# Fitting an antibody to a HicA family toxin

The antibody in this run covered a patch of a bacterial HicA family toxin, part of a type II toxin-antitoxin system. The patch took in a helix rich in charged residues, the short loop and strand that follow it, and a nearby loop bearing arginines.

Target sequence: MPLKPLHFREVIRKLEAAGFEEISQKGSHVKFGKSTDEGTLTAIVPRYREITIGTLGSILRQAGISVEEFNAL

Starting antibody variable domains: VH: QVQLVQSGAEVKKPGASVKVSCKASGYIFKLYRIHWVRQAPGQGLEWMGYIFPYKGNTKYNEKFKGKATMTSDTSASTAYMELSSLRSDDTAVYYCARDNYLTWAMDYWGQGTTVTVSS VL: DIVMTQSPSTLSASVGDRVTITCKASQSVDIDVAWYQQKPGKAPKLLISDASNLASGVPSRFSGSGSGTEFTLTISSLQPDDFATYFCQQNGIRPWTFGQGTKLEIK

The two are predicted to dock like this:
Amino acid sequence: MPLKPLHFREVIRKLEAAGFEEISQKGSHVKFGKSTDEGTLTAIVPRYREITIGTLGSILRQAGISVEEFNAL
Amino acid sequence: QVQLVQSGAEVKKPGASVKVSCKASGYIFKLYRIHWVRQAPGQGLEWMGYIFPYKGNTKYNEKFKGKATMTSDTSASTAYMELSSLRSDDTAVYYCARDNYLTWAMDYWGQGTTVTVSS
Amino acid sequence: DIVMTQSPSTLSASVGDRVTITCKASQSVDIDVAWYQQKPGKAPKLLISDASNLASGVPSRFSGSGSGTEFTLTISSLQPDDFATYFCQQNGIRPWTFGQGTKLEIK
Repeated sequence: MPLKPLHFREVIRKLEAAGFEEISQKGSHVKFGKSTDEGTLTAIVPRYREITIGTLGSILRQAGISVEEFNAL
Repeated sequence: QVQLVQSGAEVKKPGASVKVSCKASGYIFKLYRIHWVRQAPGQGLEWMGYIFPYKGNTKYNEKFKGKATMTSDTSASTAYMELSSLRSDDTAVYYCARDNYLTWAMDYWGQGTTVTVSS
Repeated sequence: DIVMTQSPSTLSASVGDRVTITCKASQSVDIDVAWYQQKPGKAPKLLISDASNLASGVPSRFSGSGSGTEFTLTISSLQPDDFATYFCQQNGIRPWTFGQGTKLEIK
């Protein structure tokens, strides 16, 4: 399944399902983190009612989550 | 139909602990966060935190860190909240509530569990 | 913590009245506000999400509006079932916080 635009709250739900937790919020952006043996992965989610496919792809790259994994969450 | 059913009222002495349960039905339990909200006698509502049963991750209101511990059992579709080192000012009604993951509003609530802490 | 301040604290009204309850946030919460109704001895019930979205099964006489720091809940024609305590709640900035409540009483 390809990526599609999502509400930021659904993106947050999927990141939390993948084990990420909110670290901080600055303005319209929320920073998430996940501790691993190799260090902390982070991802930044803008609080947009519609996160575009391009922005979502960037979030997934930051989080180290494949499209297949993300769509299954 | 979505339903949250909580365990019954508890009377405890100071220093004890209590574990409140919240059994969910009518939806896929692991996909929705469960919040805990307290209401002290004659007072308003206080958000305590949530658990997301999918991987069991939690987020606490800082005020309740060390007091409350939130867990879940996905196979039983049940969330739990344990309160430790009870004091008289922990006397309250404790609610569980599911959020709507798109709005984060608490769209379904348990009936509440009264915890009374007295000598 | 964001303080949500409701006004009035108590409101006396008659069946058929139009009533308005306001909620002021100590800093902007965008539209991230919900409204709940609570009757004595019962759990809160969701009325409004995202400042203005009517929850499923809630009568259309309830409406919400606002953004930023000021929000209102309006009941266009008060019914006997509407006498209760009402809470606003912000869910934009953690910790999530509730207003102190507005008790709506029969005049």

All structures and outcomes here came from computer predictions, not from experiments. Residues are numbered sequentially along each chain rather than by an antibody scheme. Each design was made from, and compared with, the best so far, called the reference.

## Design 1

Heavy-chain F to L at position 52 came with light-chain D to I at position 30 and D to A at position 32. Predicted binding was far weaker.

Heavy-chain F52 had rested against target R13, E16 and A17. Both light-chain aspartates had formed salt bridges with target R49, and D32 also with target R9 and R47. The mutant could not be placed reliably, so lost charge pairing is only a plausible explanation.

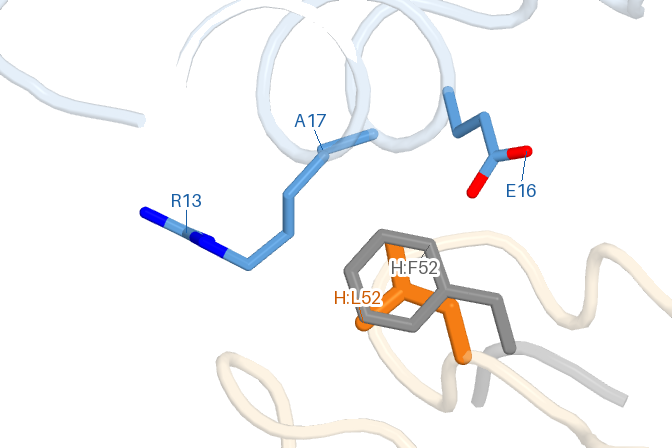
Heavy-chain F to L at position 52 beside target R13, E16 and A17, with the old side chain gray, the new one orange and target residues blue. Only one of the repeated predictions is pictured each time, with dashes for its possible hydrogen bonds; a bond that most other predictions lack is treated as absent in the text.

## Design 2

The heavy chain took Y to D at position 32, Y to R at position 50 and N to F at position 57. Predicted binding was stronger, and this became the reference.

Heavy-chain D32 formed a salt bridge with target R13, where tyrosine had made no lasting contact. Heavy-chain R50 replaced a hydrogen bond to target E16 with a salt bridge. Heavy-chain F57 lay across target E16, G19, F20 and E21, a surface the asparagine had only grazed. Any of these could have contributed.

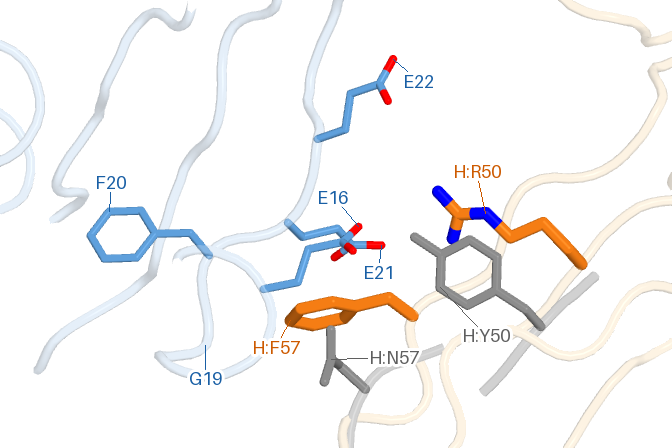
Heavy-chain N to F at position 57 and Y to R at position 50, with target E16 and G19 through E22.

## Design 3

Heavy-chain F to Y at position 29 and Y to W at position 101, plus light-chain D to Y at position 30, weakened predicted binding.

Heavy-chain W101 kept the tyrosine's contact with target R13 but lost E10. Light-chain Y30 leaned on target R49 without the aspartate's salt bridge. Either loss may have mattered, whereas heavy-chain position 29 had no persistent target contact in either form.

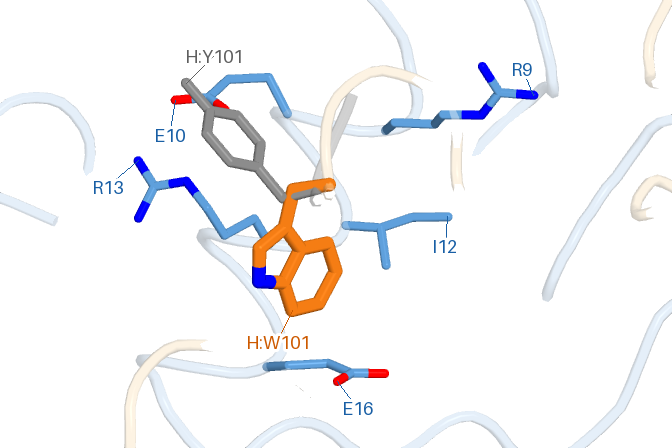
Heavy-chain Y to W at position 101, with target R9, E10, I12, R13 and E16.

## Design 4

With heavy-chain F to N at position 57 and light-chain D to E at position 32, predicted binding was weaker.

Heavy-chain N57 exchanged the ring's broad packing for hydrogen bonds to the backbone of target E16 and F20. The longer light-chain E32 still paired with target R9 and R47, but no longer with R49. Keeping a charge did not preserve all its partners.

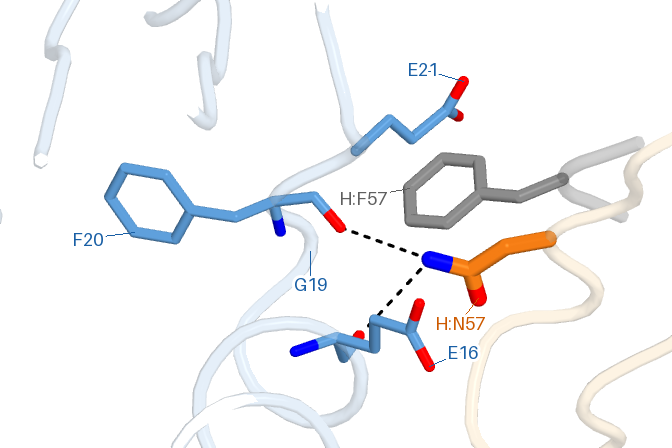
Heavy-chain F to N at position 57, with target E16, G19, F20 and E21.

## Design 5

Pairing heavy-chain T to R at position 103 with light-chain I to N at position 31 gave weaker predicted binding.

Heavy-chain position 103 bonded to target R9 through its backbone, and arginine added no contact. Light-chain N31 hydrogen-bonded to target R49 instead of packing against it. The cost may have arisen elsewhere: salt bridges disappeared between heavy-chain D32 and target R13, and between light-chain D30 and target R49.

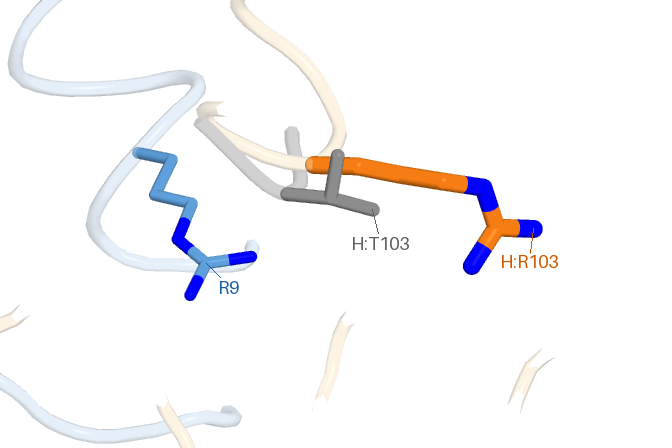
Heavy-chain T to R at position 103, beside target R9.

## Design 6

The heavy-chain mutations were F to E at position 57 and Y to W at position 101. Predicted binding weakened sharply.

No dependable model of the complex emerged. Heavy-chain F57 had covered a surface including target E16 and E21, so a glutamate there might have been repelled, though its effect was not separated from the tryptophan's.

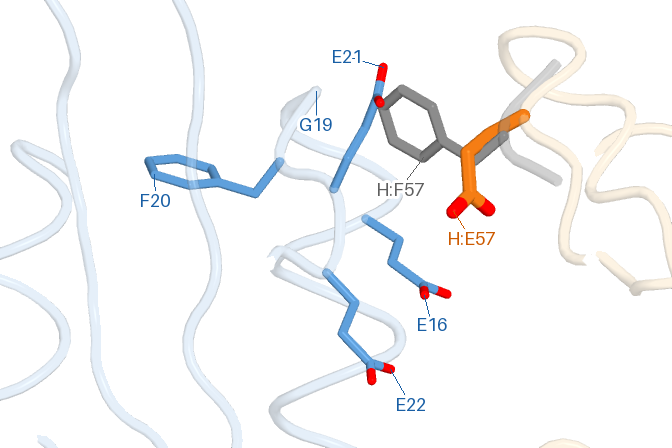
Heavy-chain F to E at position 57, with target E16 and G19 through E22.

## Design 7

Heavy-chain T to V at position 103 joined light-chain I to L at position 31 and R to K at position 94. The result was weaker predicted binding.

Light-chain L31 still touched target R49, and light-chain K94 kept the salt bridge to target E22. Heavy-chain V103, however, lost the backbone hydrogen bond to target R9, suggesting that a side-chain swap had shifted the loop. Heavy-chain D32 also parted from target R13.

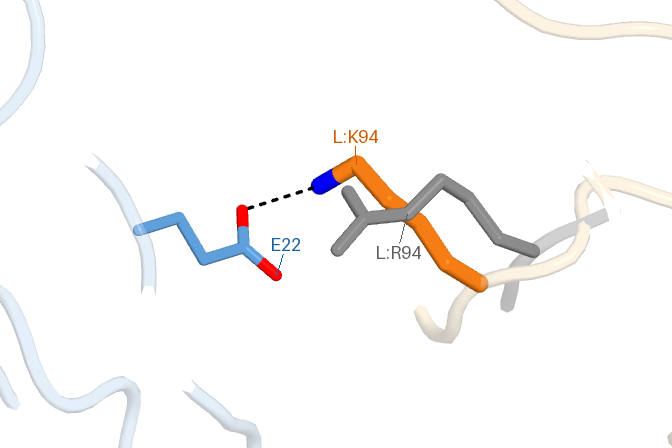
Light-chain R to K at position 94, beside target E22.

## Design 8

Heavy-chain Y to F at position 54 and Y to R at position 101 made predicted binding much weaker.

Either ring at heavy-chain position 54 touched target A17. Heavy-chain R101 gave up the tyrosine's packing against target E10 and brought a positive charge close to target R13, which lost its salt bridge with heavy-chain D32. Repulsion probably compounded the lost packing.

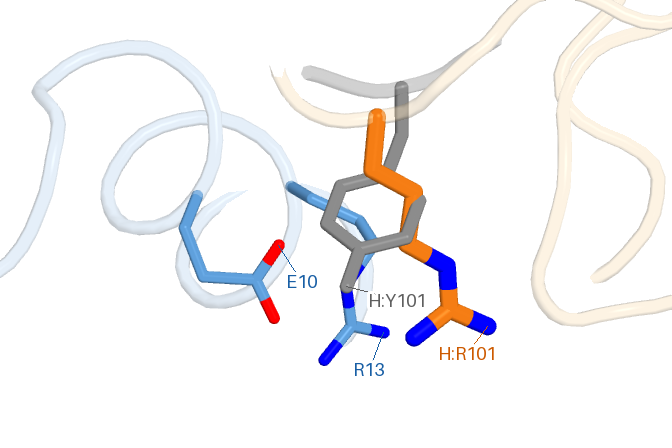
Heavy-chain Y to R at position 101, with target E10 and R13.

## Design 9

A lone heavy-chain mutation, K to W at position 55, strengthened predicted binding and was carried forward.

The lysine had rested on target G19. Tryptophan kept that contact and added hydrogen bonds to the backbone of target E16 and A17. A large, rigid side chain with an NH donor seemed to suit this end of the helix, where backbone carbonyls tend to be exposed.

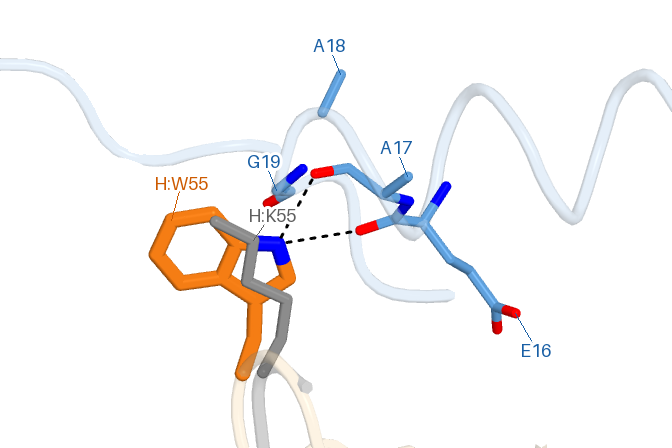
Heavy-chain K to W at position 55, with target E16 through G19.

## Design 10

Heavy-chain F to I at position 52 and N to D at position 100 accompanied light-chain N to L at position 91. Predicted binding grew stronger, making this the reference.

Heavy-chain I52 stayed against target E16 but left A17. Neither heavy-chain D100 nor light-chain L91 held a consistent target contact, so the mutated residues' own contacts explained little. The benefit may have been indirect: heavy-chain L31 now met target A17, and heavy-chain R33 gained a salt bridge with target E16.

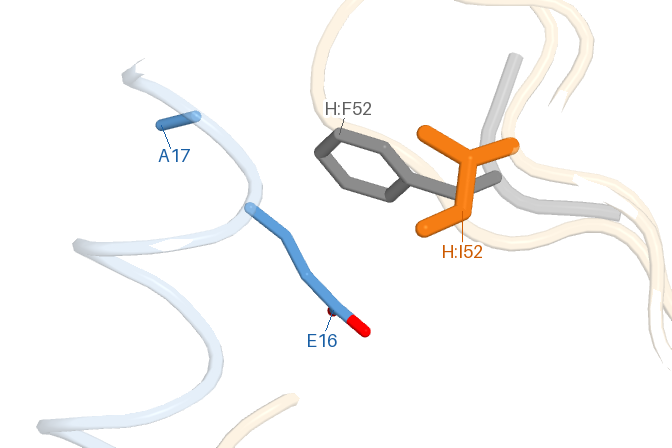
Heavy-chain F to I at position 52, with target E16 and A17.

## Design 11

After heavy-chain F to H at position 57 and Y to D at position 101, with light-chain D to Q at position 32, predicted binding was far weaker.

Heavy-chain H57 gained a hydrogen bond to target E21 but lost F20. Heavy-chain D101 gained a salt bridge to target R13 but lost E10. At light-chain position 32, salt bridges to target R9 and R49 gave way to a hydrogen bond with R9. The new polar contacts apparently could not repay these losses.

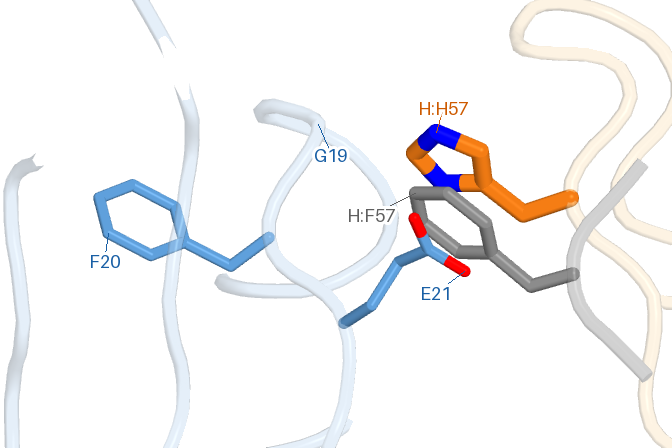
Heavy-chain F to H at position 57, with target G19, F20 and E21.

## Design 12

On its own, heavy-chain W to F at position 104 weakened predicted binding.

Tryptophan had spanned target F8, R9 and I12, while the smaller ring no longer reached F8. Size, and not just aromatic character, appeared to matter here.

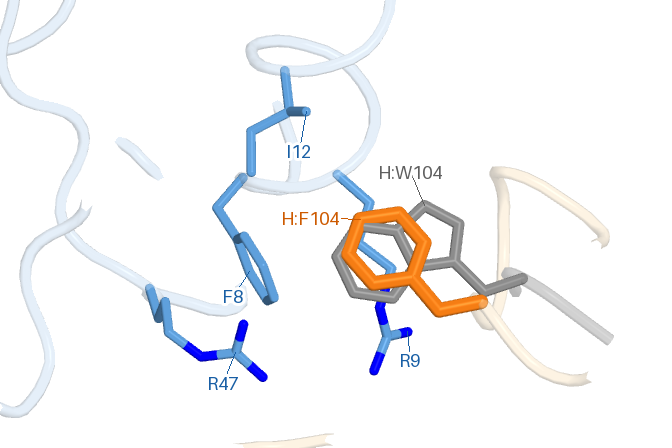
Heavy-chain W to F at position 104, with target F8, R9, I12 and R47.

## Design 13

Combining heavy-chain W to Y at position 55 and F to N at position 57 left predicted binding much weaker.

The replaced rings had together covered target A18 through E21, with the tryptophan also bonding to the backbone of target E16. Reduced coverage was a likely cause, but the new complex was too uncertain to read.

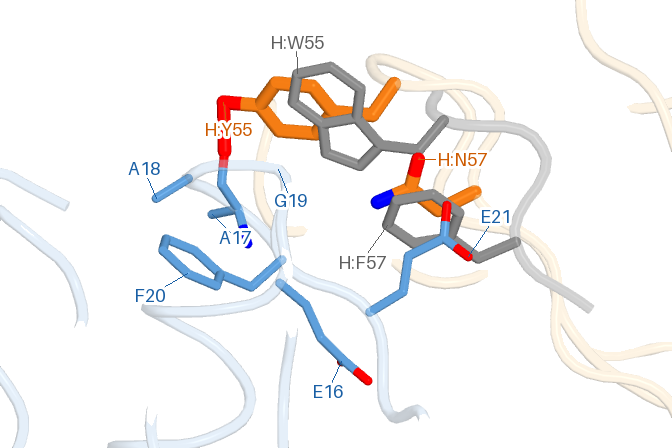
Heavy-chain W to Y at position 55 and F to N at position 57, with target E16 through E21.

## Design 14

The heavy chain received Y to L at position 101 and W to D at position 104. Far weaker predicted binding followed.

Heavy-chain L101 lost contact with target E10. Heavy-chain D104 formed salt bridges with target R9 and R13 but abandoned F8 and I12, and heavy-chain R50 separated from target E16. Charge pairing seemed a poor substitute for covering that hydrophobic spot.

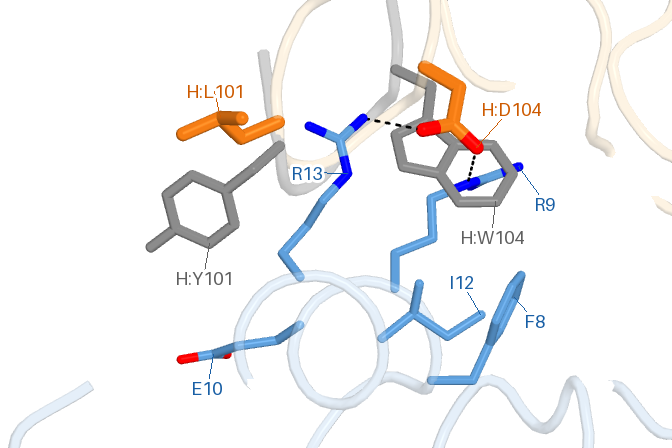
Heavy-chain W to D at position 104 and Y to L at position 101, with target F8, R9, E10, I12 and R13.

## Design 15

Heavy-chain F to N at position 57, this time alone, made predicted binding far weaker.

Phenylalanine had lain against target G19, F20 and E21, which asparagine merely brushed. With no accompanying mutation, the loss belonged to this position, most likely to the ring's missing packing.

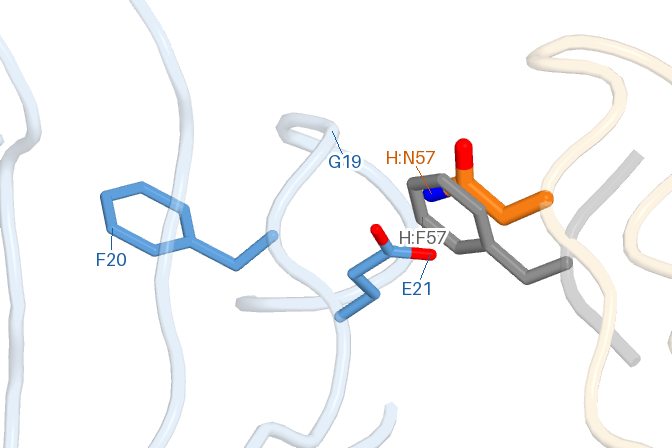
Heavy-chain F to N at position 57, with target G19, F20 and E21.

## Design 16

Heavy-chain L to Y at position 31 and light-chain P to S at position 95 gave stronger predicted binding, and both entered the reference.

Heavy-chain Y31 touched target A17 as leucine had, and light-chain position 95 still made no regular contact. Around them, heavy-chain D32 regained its salt bridge to target R13, and heavy-chain W55 its bond to the backbone of target A17. Yet heavy-chain R50 lost target E16, heavy-chain F57 lost target F20, and light-chain D32 lost target R49. These mixed changes offered no clear explanation.

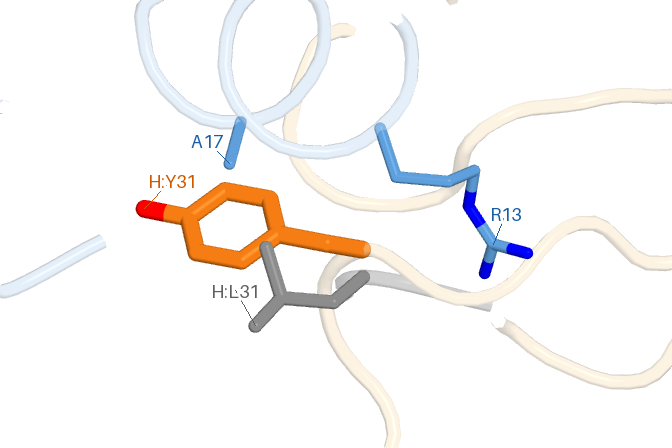
Heavy-chain L to Y at position 31, with target R13 and A17.

## Design 17

With only heavy-chain D to N at position 32, predicted binding became weaker.

Asparagine, similar in shape but neutral, lost the salt bridge to target R13. Heavy-chain D99 let go of that arginine too, and heavy-chain Y31 left target A17. The negative charge probably helped organize this part of the interface.

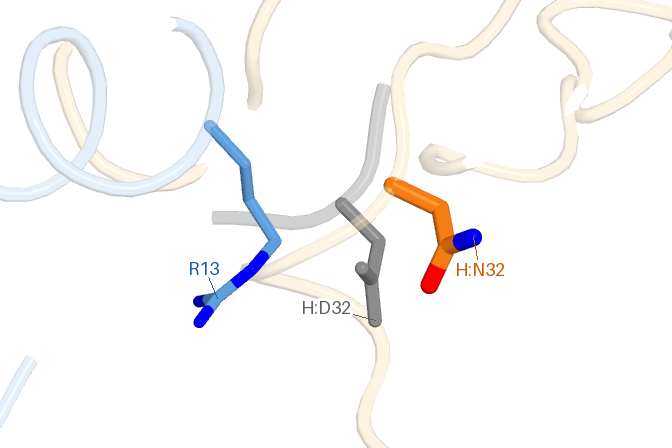
Heavy-chain D to N at position 32, beside target R13.

## The final antibody

Design 16 was the best overall, with far stronger predicted binding than the start and a confidently modelled interface. Its mutations left heavy-chain Y31, D32, R50, I52, W55, F57 and D100, and light-chain L91 and S95.

Final sequence: VH: QVQLVQSGAEVKKPGASVKVSCKASGYIFKYDRIHWVRQAPGQGLEWMGRIIPYWGFTKYNEKFKGKATMTSDTSASTAYMELSSLRSDDTAVYYCARDDYLTWAMDYWGQGTTVTVSS VL: DIVMTQSPSTLSASVGDRVTITCKASQSVDIDVAWYQQKPGKAPKLLISDASNLASGVPSRFSGSGSGTEFTLTISSLQPDDFATYFCQQLGIRSWTFGQGTKLEIK

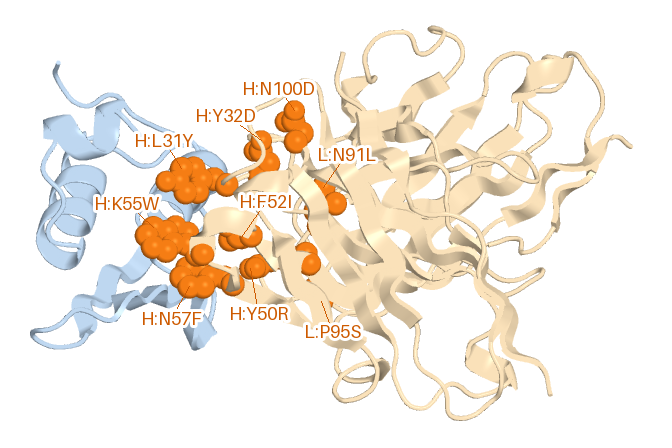
The whole final complex, with the target pale blue, the antibody pale orange and side chains that differ from the start as orange spheres.

## What this target wanted

The predictions favored large aromatic side chains at heavy-chain positions 55, 57 and 104, each supported by a single mutation. Heavy-chain W55 bonded to the end of the target helix, heavy-chain F57 covered target G19 and E21, and heavy-chain W104 reached target F8 and I12. Heavy-chain Y101, against target E10 and R13, also looked worth keeping, though it was never changed alone.

Around these rings, the predictions favored complementary charges. Heavy-chain D32 and D99 faced target R13, while light-chain D32 faced target R9 and R47, with light-chain D50 also on R9. Among the positive side chains, heavy-chain R33 met target E16, and heavy-chain K59 and light-chain R94 met target E22. Of these, only heavy-chain D32 was tested in isolation.

The changes to avoid, by these predictions, were shrinking the rings at heavy-chain positions 55, 57 and 104 or trading them for polar contacts, neutralizing the aspartates facing target arginines, placing arginine at heavy-chain position 101, and disturbing the heavy-chain backbone that held target R9.